Engineering an antibody Fv against a DUF4019 domain-containing protein

The target is a DUF4019 domain-containing protein from Bacteroidota.

Target sequence: MKKILLLSLLTFLTHYSYCQSTPESIVAEFFKEYPKGPAKAVETLYATNPWSTRNRDGIEQIKSEVNKLTLDYVGKYHGYEPITKRHAGNSFALHSYLVRYDRQPLRFTFEFYKADDKWIVYAFKFDSNIDDELEESAKLNYFSSEPK

Starting heavy and light chains, each numbered sequentially: VH: EVQLQESGPSLVKPSQTLSLTCSVTGDSIDGVYWSWIRKFPGNKLEYMGYIFSDRLPAYHPSLKSRISITRDTSKNQHYLQLSSVTTEDTATYYCANDSDLYWGEGTLVTVSA VL: DIVLTQSPATLSVTPGDSVSLSCRASQSVDRSVHWYQQKSHESPRLLIKYGTTRESGIPSRFSGSGSGTDFTLSINSVETEDFGMYFCQQNFSAPDTFGGGTKLEIK

Predicted starting complex, target first:
């Protein structure tokens, strides 16, 4: 193998991995890019889904919305943590994350779809509904703690 | 189907607090950016600030010391308060949905002694 | 704050003329410029969102173009109901800002 070809393949595999890996790896790449430019991170996220251009206005709307999460509004970004993961069968997944800012956390929610063997982003949104999710999780844990 | 309606006094005296209500029908105010915009005589528009789904407003720096934007999800309303008004605050005040770019009908507020 | 400069300030035309209105941003705002029409005593009416997308119910004689810093609203064959004020807005970078407007008036 020529050294130039191997280096080119490695660069290509890195890009490929971001777009076609697991839901978790897509999220990790999103949050790696997020502090550099939230709107660009959203654009790159939806680039995993070739059908997303049929909803260009929705993508532009969410890009504008994440850009309003300014230092003056929420403070400095400090990272993310998983909250919950849910599935519809093996091919549709919802992953929610607690995103930490100086002023308060926000909930980022990603939905993923795998029609064949590749995961793509189906939807992305954020909100401040952490307490609602904790209340629902507490109800589920209460019922789940009953004897099996 | 979504309607935004501003309400409040049309005349306010200098140094008082201007208080406006935006009532929203046909959509929930939770989970979107809600804003206040005013239009001065002479057609200059000013984006005053916004609130996202909870208790976190953001304000234009020039208004930060005298503006308050709040909401009440149980009434599906959000509110503007502007303290220490002067005649330069005379304007038509609009509430707006920043996500879907919808504006209310606007309400003229005149600040006069 | 991002400054939006609209030109011309006033545009006097005869019904049937075609016109172009300019909105220039002081720095890139990607596609996030929106165009509004406001007639006397009315609220702003959204015409074009995200630079190029015509809002539902807006006549096809209105079109938008541009991205980055240079945006254009075009009105093909102006009709009498089109006279009024036109504003651009950016919501890419907080705080949102508006252009100074272009008045479209009958010659």
């Amino acid at each position: 193998m020529k050294k130039i070809l191997l280096l080119s393949l490695l660069t290509f595999l890195t890009h490929y991995s971001y777009c076609q890996s697991t839901p978790e790896s897509i999220v990790a790449e999103f949050f790696k890019e997020y502090p550099k430019g939230p709107a660009k991170a959203v654009e790159t996220l939806y680039a995993t889904n070739p059908w997303s251009t049929r909803n260009r206005d929705g993508i532009e709307q969410i890009k504008s919305e994440v850009n309003k999460l300014t230092l003056d509004y929420v403070g400095k970004y400090h990272g993310y943590e998983p909250i919950t993961k849910r599935h519809a069968g093996n091919s549709f997944a919802l992953h929610s994350y607690l995103v930490r800012y100086d002023r308060q956390p926000l909930r980022f929610t990603f939905e993923f779809y795998k029609a064949d063997d590749k995961w793509i982003v189906y939807a992305f949104k954020f909100d401040s509904n952490i307490d609602d999710e904790l209340e629902e999780s507490a109800k589920l844990n209460y019922f789940s703690s009953e004897p099996k | 189907e979504v309607q935004l309606q501003e309400s409040g006094p049309s005349l306010v005296k200098p140094s008082q607090t201007l208080s406006l209500t935006c009532s929203v029908t046909g959509d929930s105010i939770d989970g979107v950016y809600w804003s206040w915009i005013r239009k001065f005589p002479g057609n200059k528009l000013e984006y005053m600030g916004y609130i996202f789904s909870d208790r976190l407003p953001a304000y234009h720096p020039s208004l930060k010391s005298r503006i308050s934007i709040t909401r009440d999800t149980s009434k599906n309303q959000h509110y503007l308060q502007l303290s220490s008004v002067t005649t330069e605050d005379t304007a038509t005040y609009y509430c707006a949905n920043d996500s879907d770019l919808y504006w209310g009908e606007g309400t003229l507020v005149t600040v006069s002694a | 704050d991002i400054v939006l400069t609209q030109s011309p300030a006033t545009l006097s035309v005869t019904p049937g003329d075609s016109v172009s209105l300019s909105c220039r941003a002081s720095q890139s705002v990607d596609r996030s410029v929106h165009w509004y029409q406001q007639k006397s005593h009315e609220s702003p009416r959204l015409l074009i969102k995200y630079g190029t997308t015509r809002e539902s119910g807006i006549p096809s004689r209105f079109s938008g173009s541009g991205s980055g810093t240079d945006f254009t609203l075009s009105i093909n064959s102006v009709e009498t109901e089109d006279f009024g004020m036109y504003f651009c807005q950016q919501n890419f970078s907080a705080p949102d800002t508006f252009g100074g407007g272009t008045k479209l008036e009958i010659k």

All structures and binding effects described here, however plausible, are predictions and have not been measured.

The first variant has tryptophan in place of heavy Arg55 and aspartate in place of light Tyr50, and the result is a large predicted loss. Heavy Arg55 only grazes target Arg103, whereas light Tyr50 rests against target Asp57, Glu60 and Gln61. Trading that ring for a carboxylate beside two acidic residues could cost packing and add repulsion. However, the variant cannot be placed reliably on the target, and neither edit is tested alone.

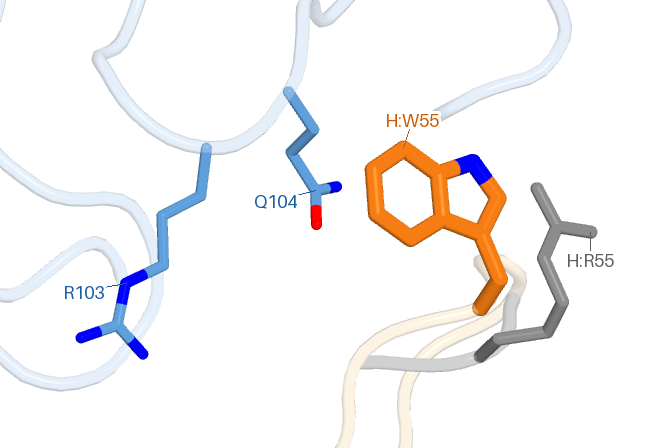
Tryptophan in place of heavy Arg55 near target Arg103 and Gln104, with the old side chain gray, the new one orange and target residues blue. Each close-up shows one of several predicted models, with close polar atoms joined by dashes; the description keeps to bonds found in a majority of the models.

With asparagine in place of heavy Phe52, in CDR-H2, predicted binding is reduced relative to the starting design, which is still the current lead. The phenylalanine lies against target Tyr73, Phe126 and Asp127. Asparagine touches and hydrogen-bonds to Tyr73 but loses the other two, and heavy Tyr33 also parts from target Phe126. A small polar side chain seems unable to cover this largely aromatic patch.

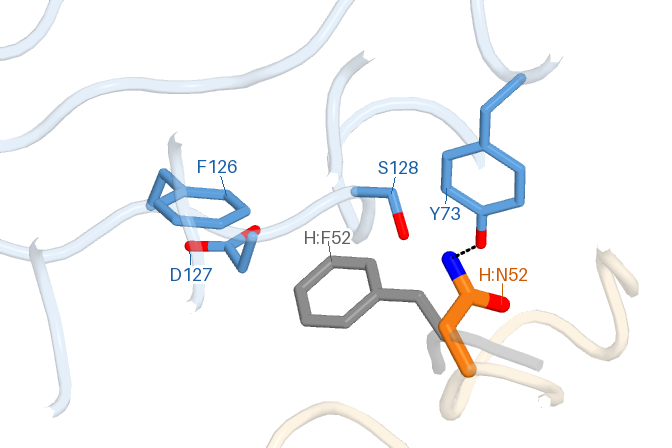
Asparagine in place of heavy Phe52, with target Tyr73, Phe126, Asp127 and Ser128.

Asparagine in place of light Thr53, in CDR-L2, leaves predicted binding essentially unchanged. Both small polar residues sit against target Asp57 and hydrogen-bond to it, apparently doing the same job. The current lead keeps threonine.

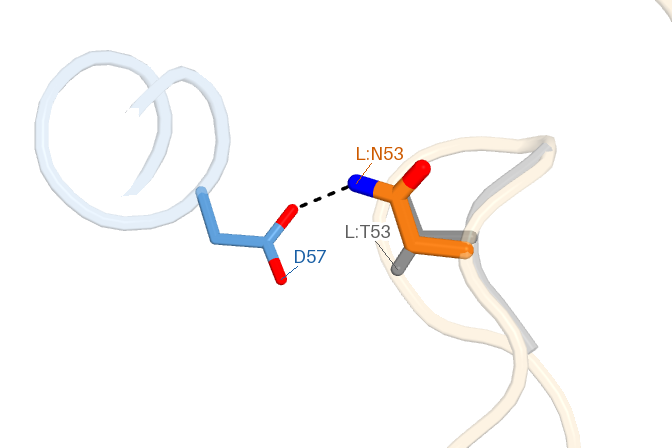
Asparagine in place of light Thr53, beside target Asp57.

The next variant combines valine in place of heavy Leu56 with proline in place of light Ala94, and it performs about as well as the current lead in silico. Leucine contacts target Tyr73, Arg103 and Gln104, with a backbone hydrogen bond to Tyr73, while the shorter valine retains only Arg103. In CDR-L3, proline meets target Asn67, Lys68 and Thr70, where alanine merely brushes Thr70. A loss at one site may offset a gain at the other, or both may matter little. Neither edit is kept.

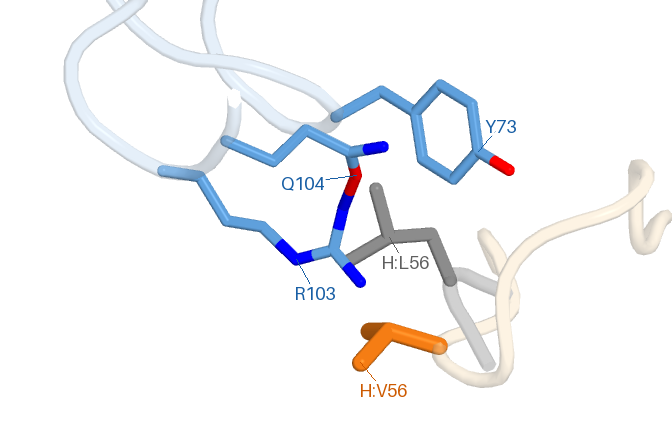
Valine in place of heavy Leu56, with target Tyr73, Arg103 and Gln104.

Histidine in place of heavy Tyr33, in CDR-H1, is computed to be unfavorable. Tyrosine packs against target Glu65, Lys68 and Phe126 and hydrogen-bonds to the Glu65 backbone. The smaller, more polar histidine still touches Glu65 and Lys68 but gives up both the hydrogen bond and Phe126. This variant alone cannot show which loss matters.

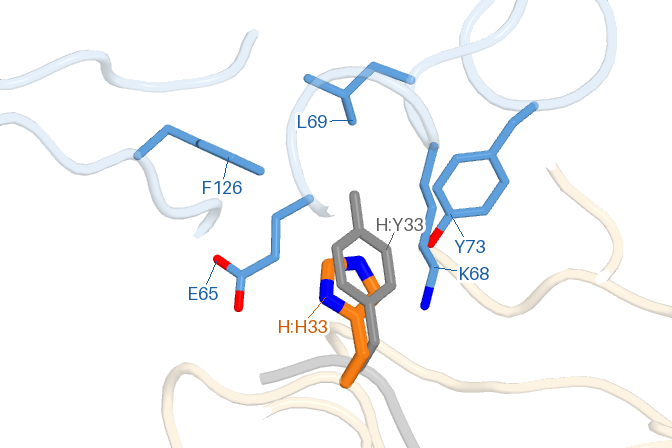
Histidine in place of heavy Tyr33, among target Glu65, Lys68, Leu69, Tyr73 and Phe126.

Tyrosine in place of light Phe92, in CDR-L3, is computed to be neutral and is not adopted. The hydrogen bond to target Asn67 comes from the binder's backbone, so either residue supplies it, and the added hydroxyl finds no steady partner on the target.

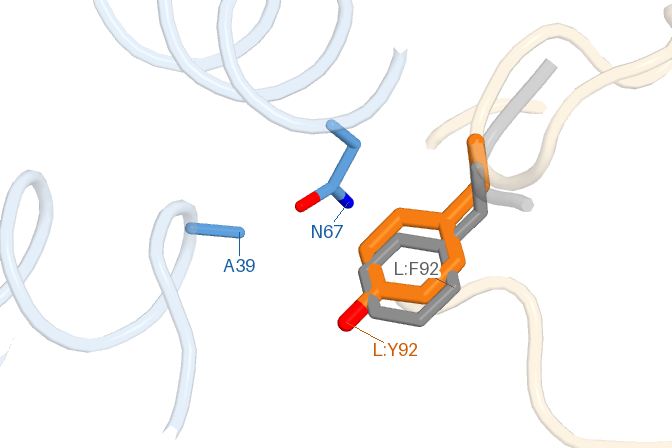
Tyrosine in place of light Phe92, near target Ala39 and Asn67.

With phenylalanine in place of heavy Tyr33, predicted affinity increases, and this variant becomes the current lead. The ring keeps its contacts with target Glu65, Lys68 and Phe126 while losing the hydrogen bond. Since histidine also lacks that bond, the comparison suggests that what counts is a nonpolar ring reaching Phe126. A hydroxyl at an interface must shed water, and its bond may not repay that cost. Elsewhere, light Arg31 settles against target Arg56 and leaves the like charge of target Lys63, while heavy Asp54 approaches the like charge of target Asp132.

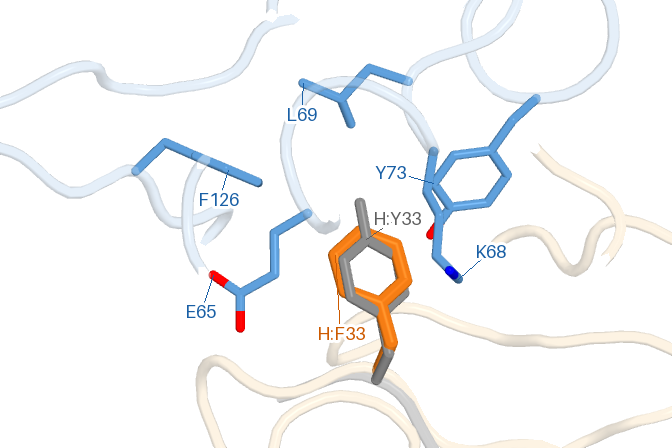
Phenylalanine in place of heavy Tyr33, among target Glu65, Lys68, Leu69, Tyr73 and Phe126.

Glutamate in place of heavy Asp54, in CDR-H2, brings neither a predicted gain nor a loss. Aspartate lies near target Asp132, whereas glutamate makes no lasting contact with the target. Any repulsion between the two aspartates therefore seems to cost little, and heavy Asp54 stays.

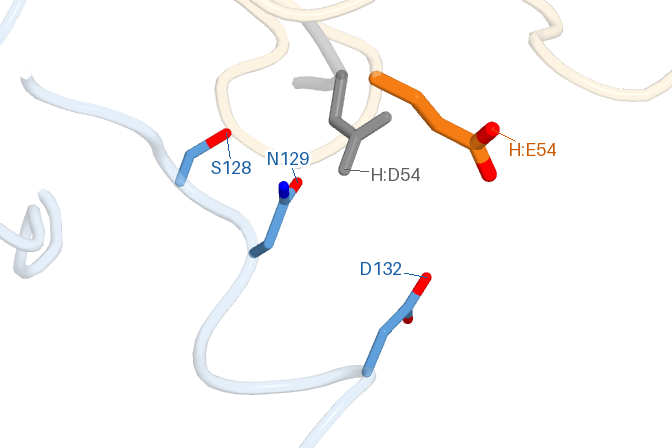
Glutamate in place of heavy Asp54, with target Ser128, Asn129 and Asp132.

A variant with methionine in place of light Asp30, in CDR-L1, underperforms the current lead in silico. The aspartate forms a salt bridge with target Lys63, although it also sits near the negative charge of target Glu60. Methionine only skims both. The bridge is probably worth more than the repulsion costs, and the separation of heavy Asp54 from target Asp132 in this variant does not make up the difference.

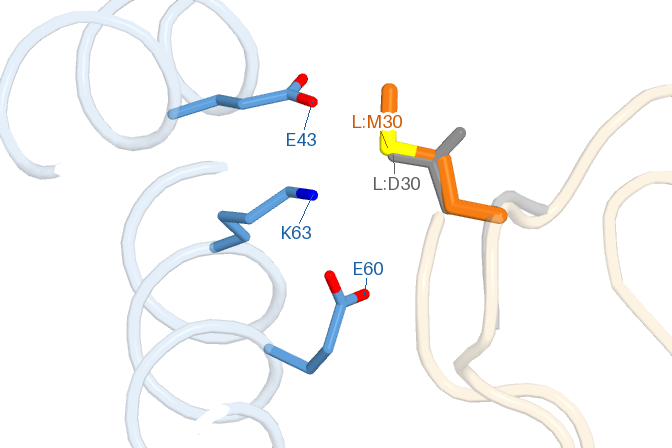
Methionine in place of light Asp30, with target Glu43, Glu60 and Lys63.

Threonine in place of heavy Val32, together with isoleucine in place of light Pro95, gives a predicted gain, and both edits enter the current lead. Neither original residue has a steady target contact. The threonine, in CDR-H1, just reaches target Glu65, and the isoleucine, in CDR-L3, stays out of contact. Next to it, however, light Ala94 gains a backbone hydrogen bond to target Lys68, while heavy Asp54 moves away from target Asp132. Removing proline's constraint may let CDR-L3 adjust, but the gain cannot be assigned to either edit alone.

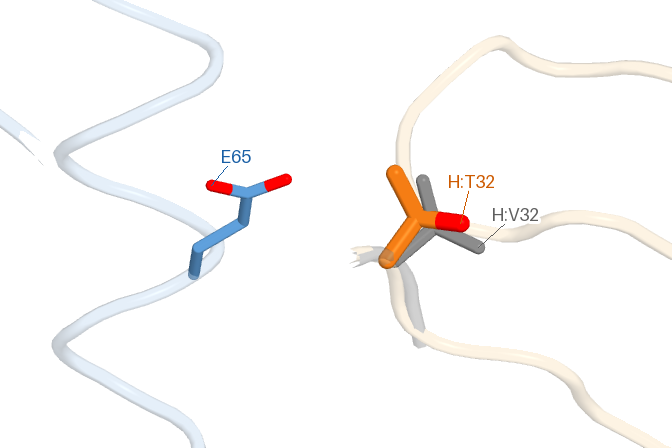
Threonine in place of heavy Val32, near target Glu65.

With alanine in place of heavy Pro57, predicted binding is improved, and the edit is carried forward. Both residues make only glancing contact with target Tyr73, so the contacts do not explain the result. One possibility is that CDR-H2 fits with less strain without the proline ring.

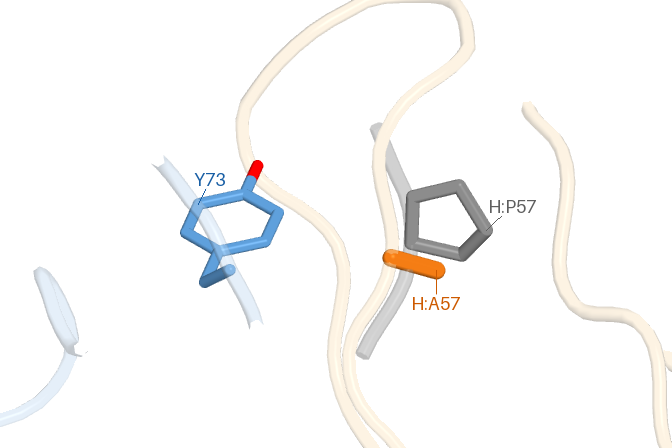
Alanine in place of heavy Pro57, near target Tyr73.

Tyrosine in place of heavy Leu56 leaves predicted affinity about level with the current lead. It reproduces leucine's backbone hydrogen bond to target Tyr73 and its packing against Tyr73, Arg103 and Gln104, while heavy Ser53 loses a hydrogen bond to target Gln104. The larger side chain finds no new partner, and leucine is retained.

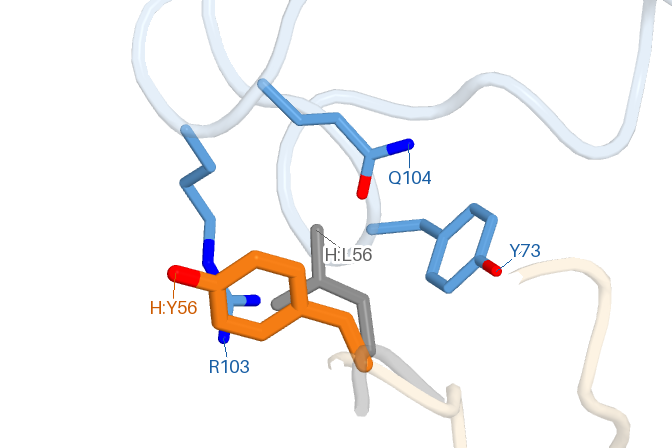
Tyrosine in place of heavy Leu56, with target Tyr73, Arg103 and Gln104.

Methionine in place of heavy Leu56 is computed to make little difference and is set aside. It too preserves leucine's contacts, and the bond from heavy Ser53 to target Gln104 is again lost. This site appears to accept branched, aromatic and flexible side chains alike.

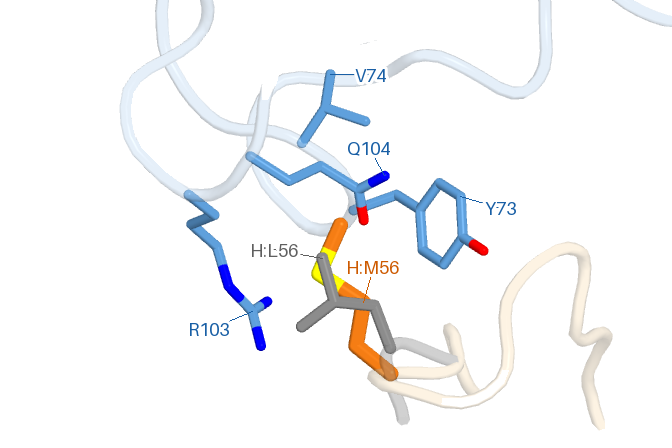
Methionine in place of heavy Leu56, with target Tyr73, Val74, Arg103 and Gln104.

When tyrosine in place of light Phe92 is tried again, on the current lead, predicted binding is unchanged. Phenylalanine now rests against target Ala39 as well as bonding to target Asn67 through its backbone. Tyrosine does the same, its hydroxyl seemingly adding nothing, and phenylalanine stays.

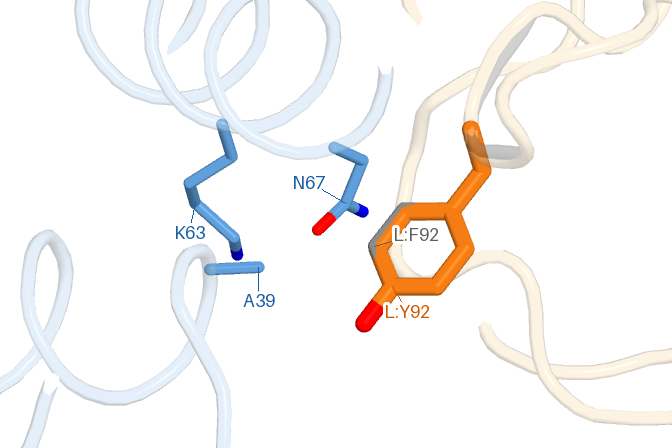
Tyrosine in place of light Phe92, with target Ala39, Lys63 and Asn67.

With aspartate in place of heavy Phe52, predicted affinity decreases sharply. Aspartate touches and hydrogen-bonds to target Tyr73 but loses the ring's contacts with target Phe126, Asp127 and Ser128. Hydrogen bonds also disappear from heavy Ser53 to target Tyr73 and Gln104, and from heavy Asp30 to target Asn129. As with asparagine, lost packing is a likely cause. A negative charge near target Asp127 may add to the penalty, although the two edits are made on different leads.

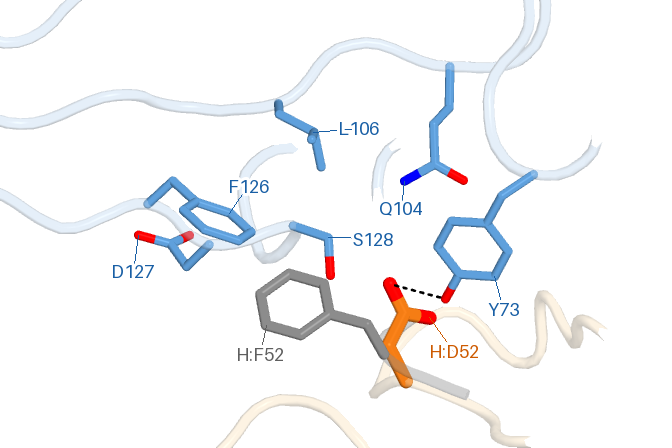
Aspartate in place of heavy Phe52, with target Tyr73, Gln104, Leu106, Phe126, Asp127 and Ser128.

The best design overall carries heavy Thr32, Phe33 and Ala57 together with light Ile95. It far outperforms the starting design in silico, and its interface is modelled with confidence.

Final heavy and light chains: VH: EVQLQESGPSLVKPSQTLSLTCSVTGDSIDGTFWSWIRKFPGNKLEYMGYIFSDRLAAYHPSLKSRISITRDTSKNQHYLQLSSVTTEDTATYYCANDSDLYWGEGTLVTVSA VL: DIVLTQSPATLSVTPGDSVSLSCRASQSVDRSVHWYQQKSHESPRLLIKYGTTRESGIPSRFSGSGSGTDFTLSINSVETEDFGMYFCQQNFSAIDTFGGGTKLEIK

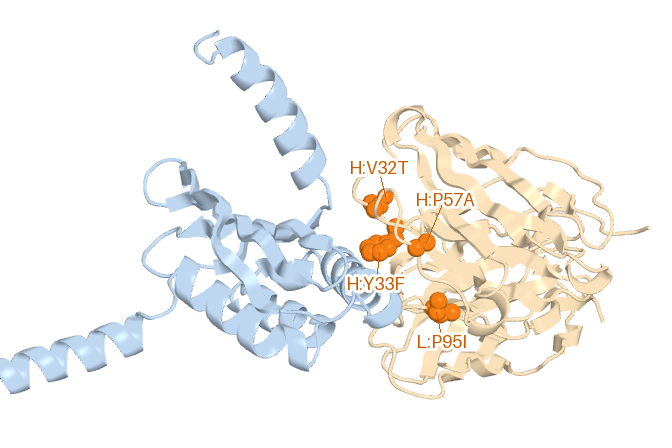
The final complex, with the target pale blue, the binder pale orange and side chains that differ from the start as orange spheres.

Against this target, the predictions favor nonpolar aromatic rings at heavy positions 33 and 52, both reaching target Phe126, with heavy Phe52 and Tyr50 also covering target Tyr73. They favor an acid at light position 30 to pair with target Lys63. Heavy Asp98 and light Asp96 likewise pair with target Lys68, though neither is varied. Alanine is preferred to proline at heavy position 57, and heavy Thr32 and light Ile95 are favored as a pair. Heavy positions 54 and 56 and light positions 53 and 92 tolerate the replacements tried without predicted benefit. The edits to avoid are small polar or acidic residues at heavy position 52, histidine at heavy position 33, removal of the salt bridge to target Lys63 and, less certainly, an acid in place of light Tyr50, which faces target Asp57 and Glu60.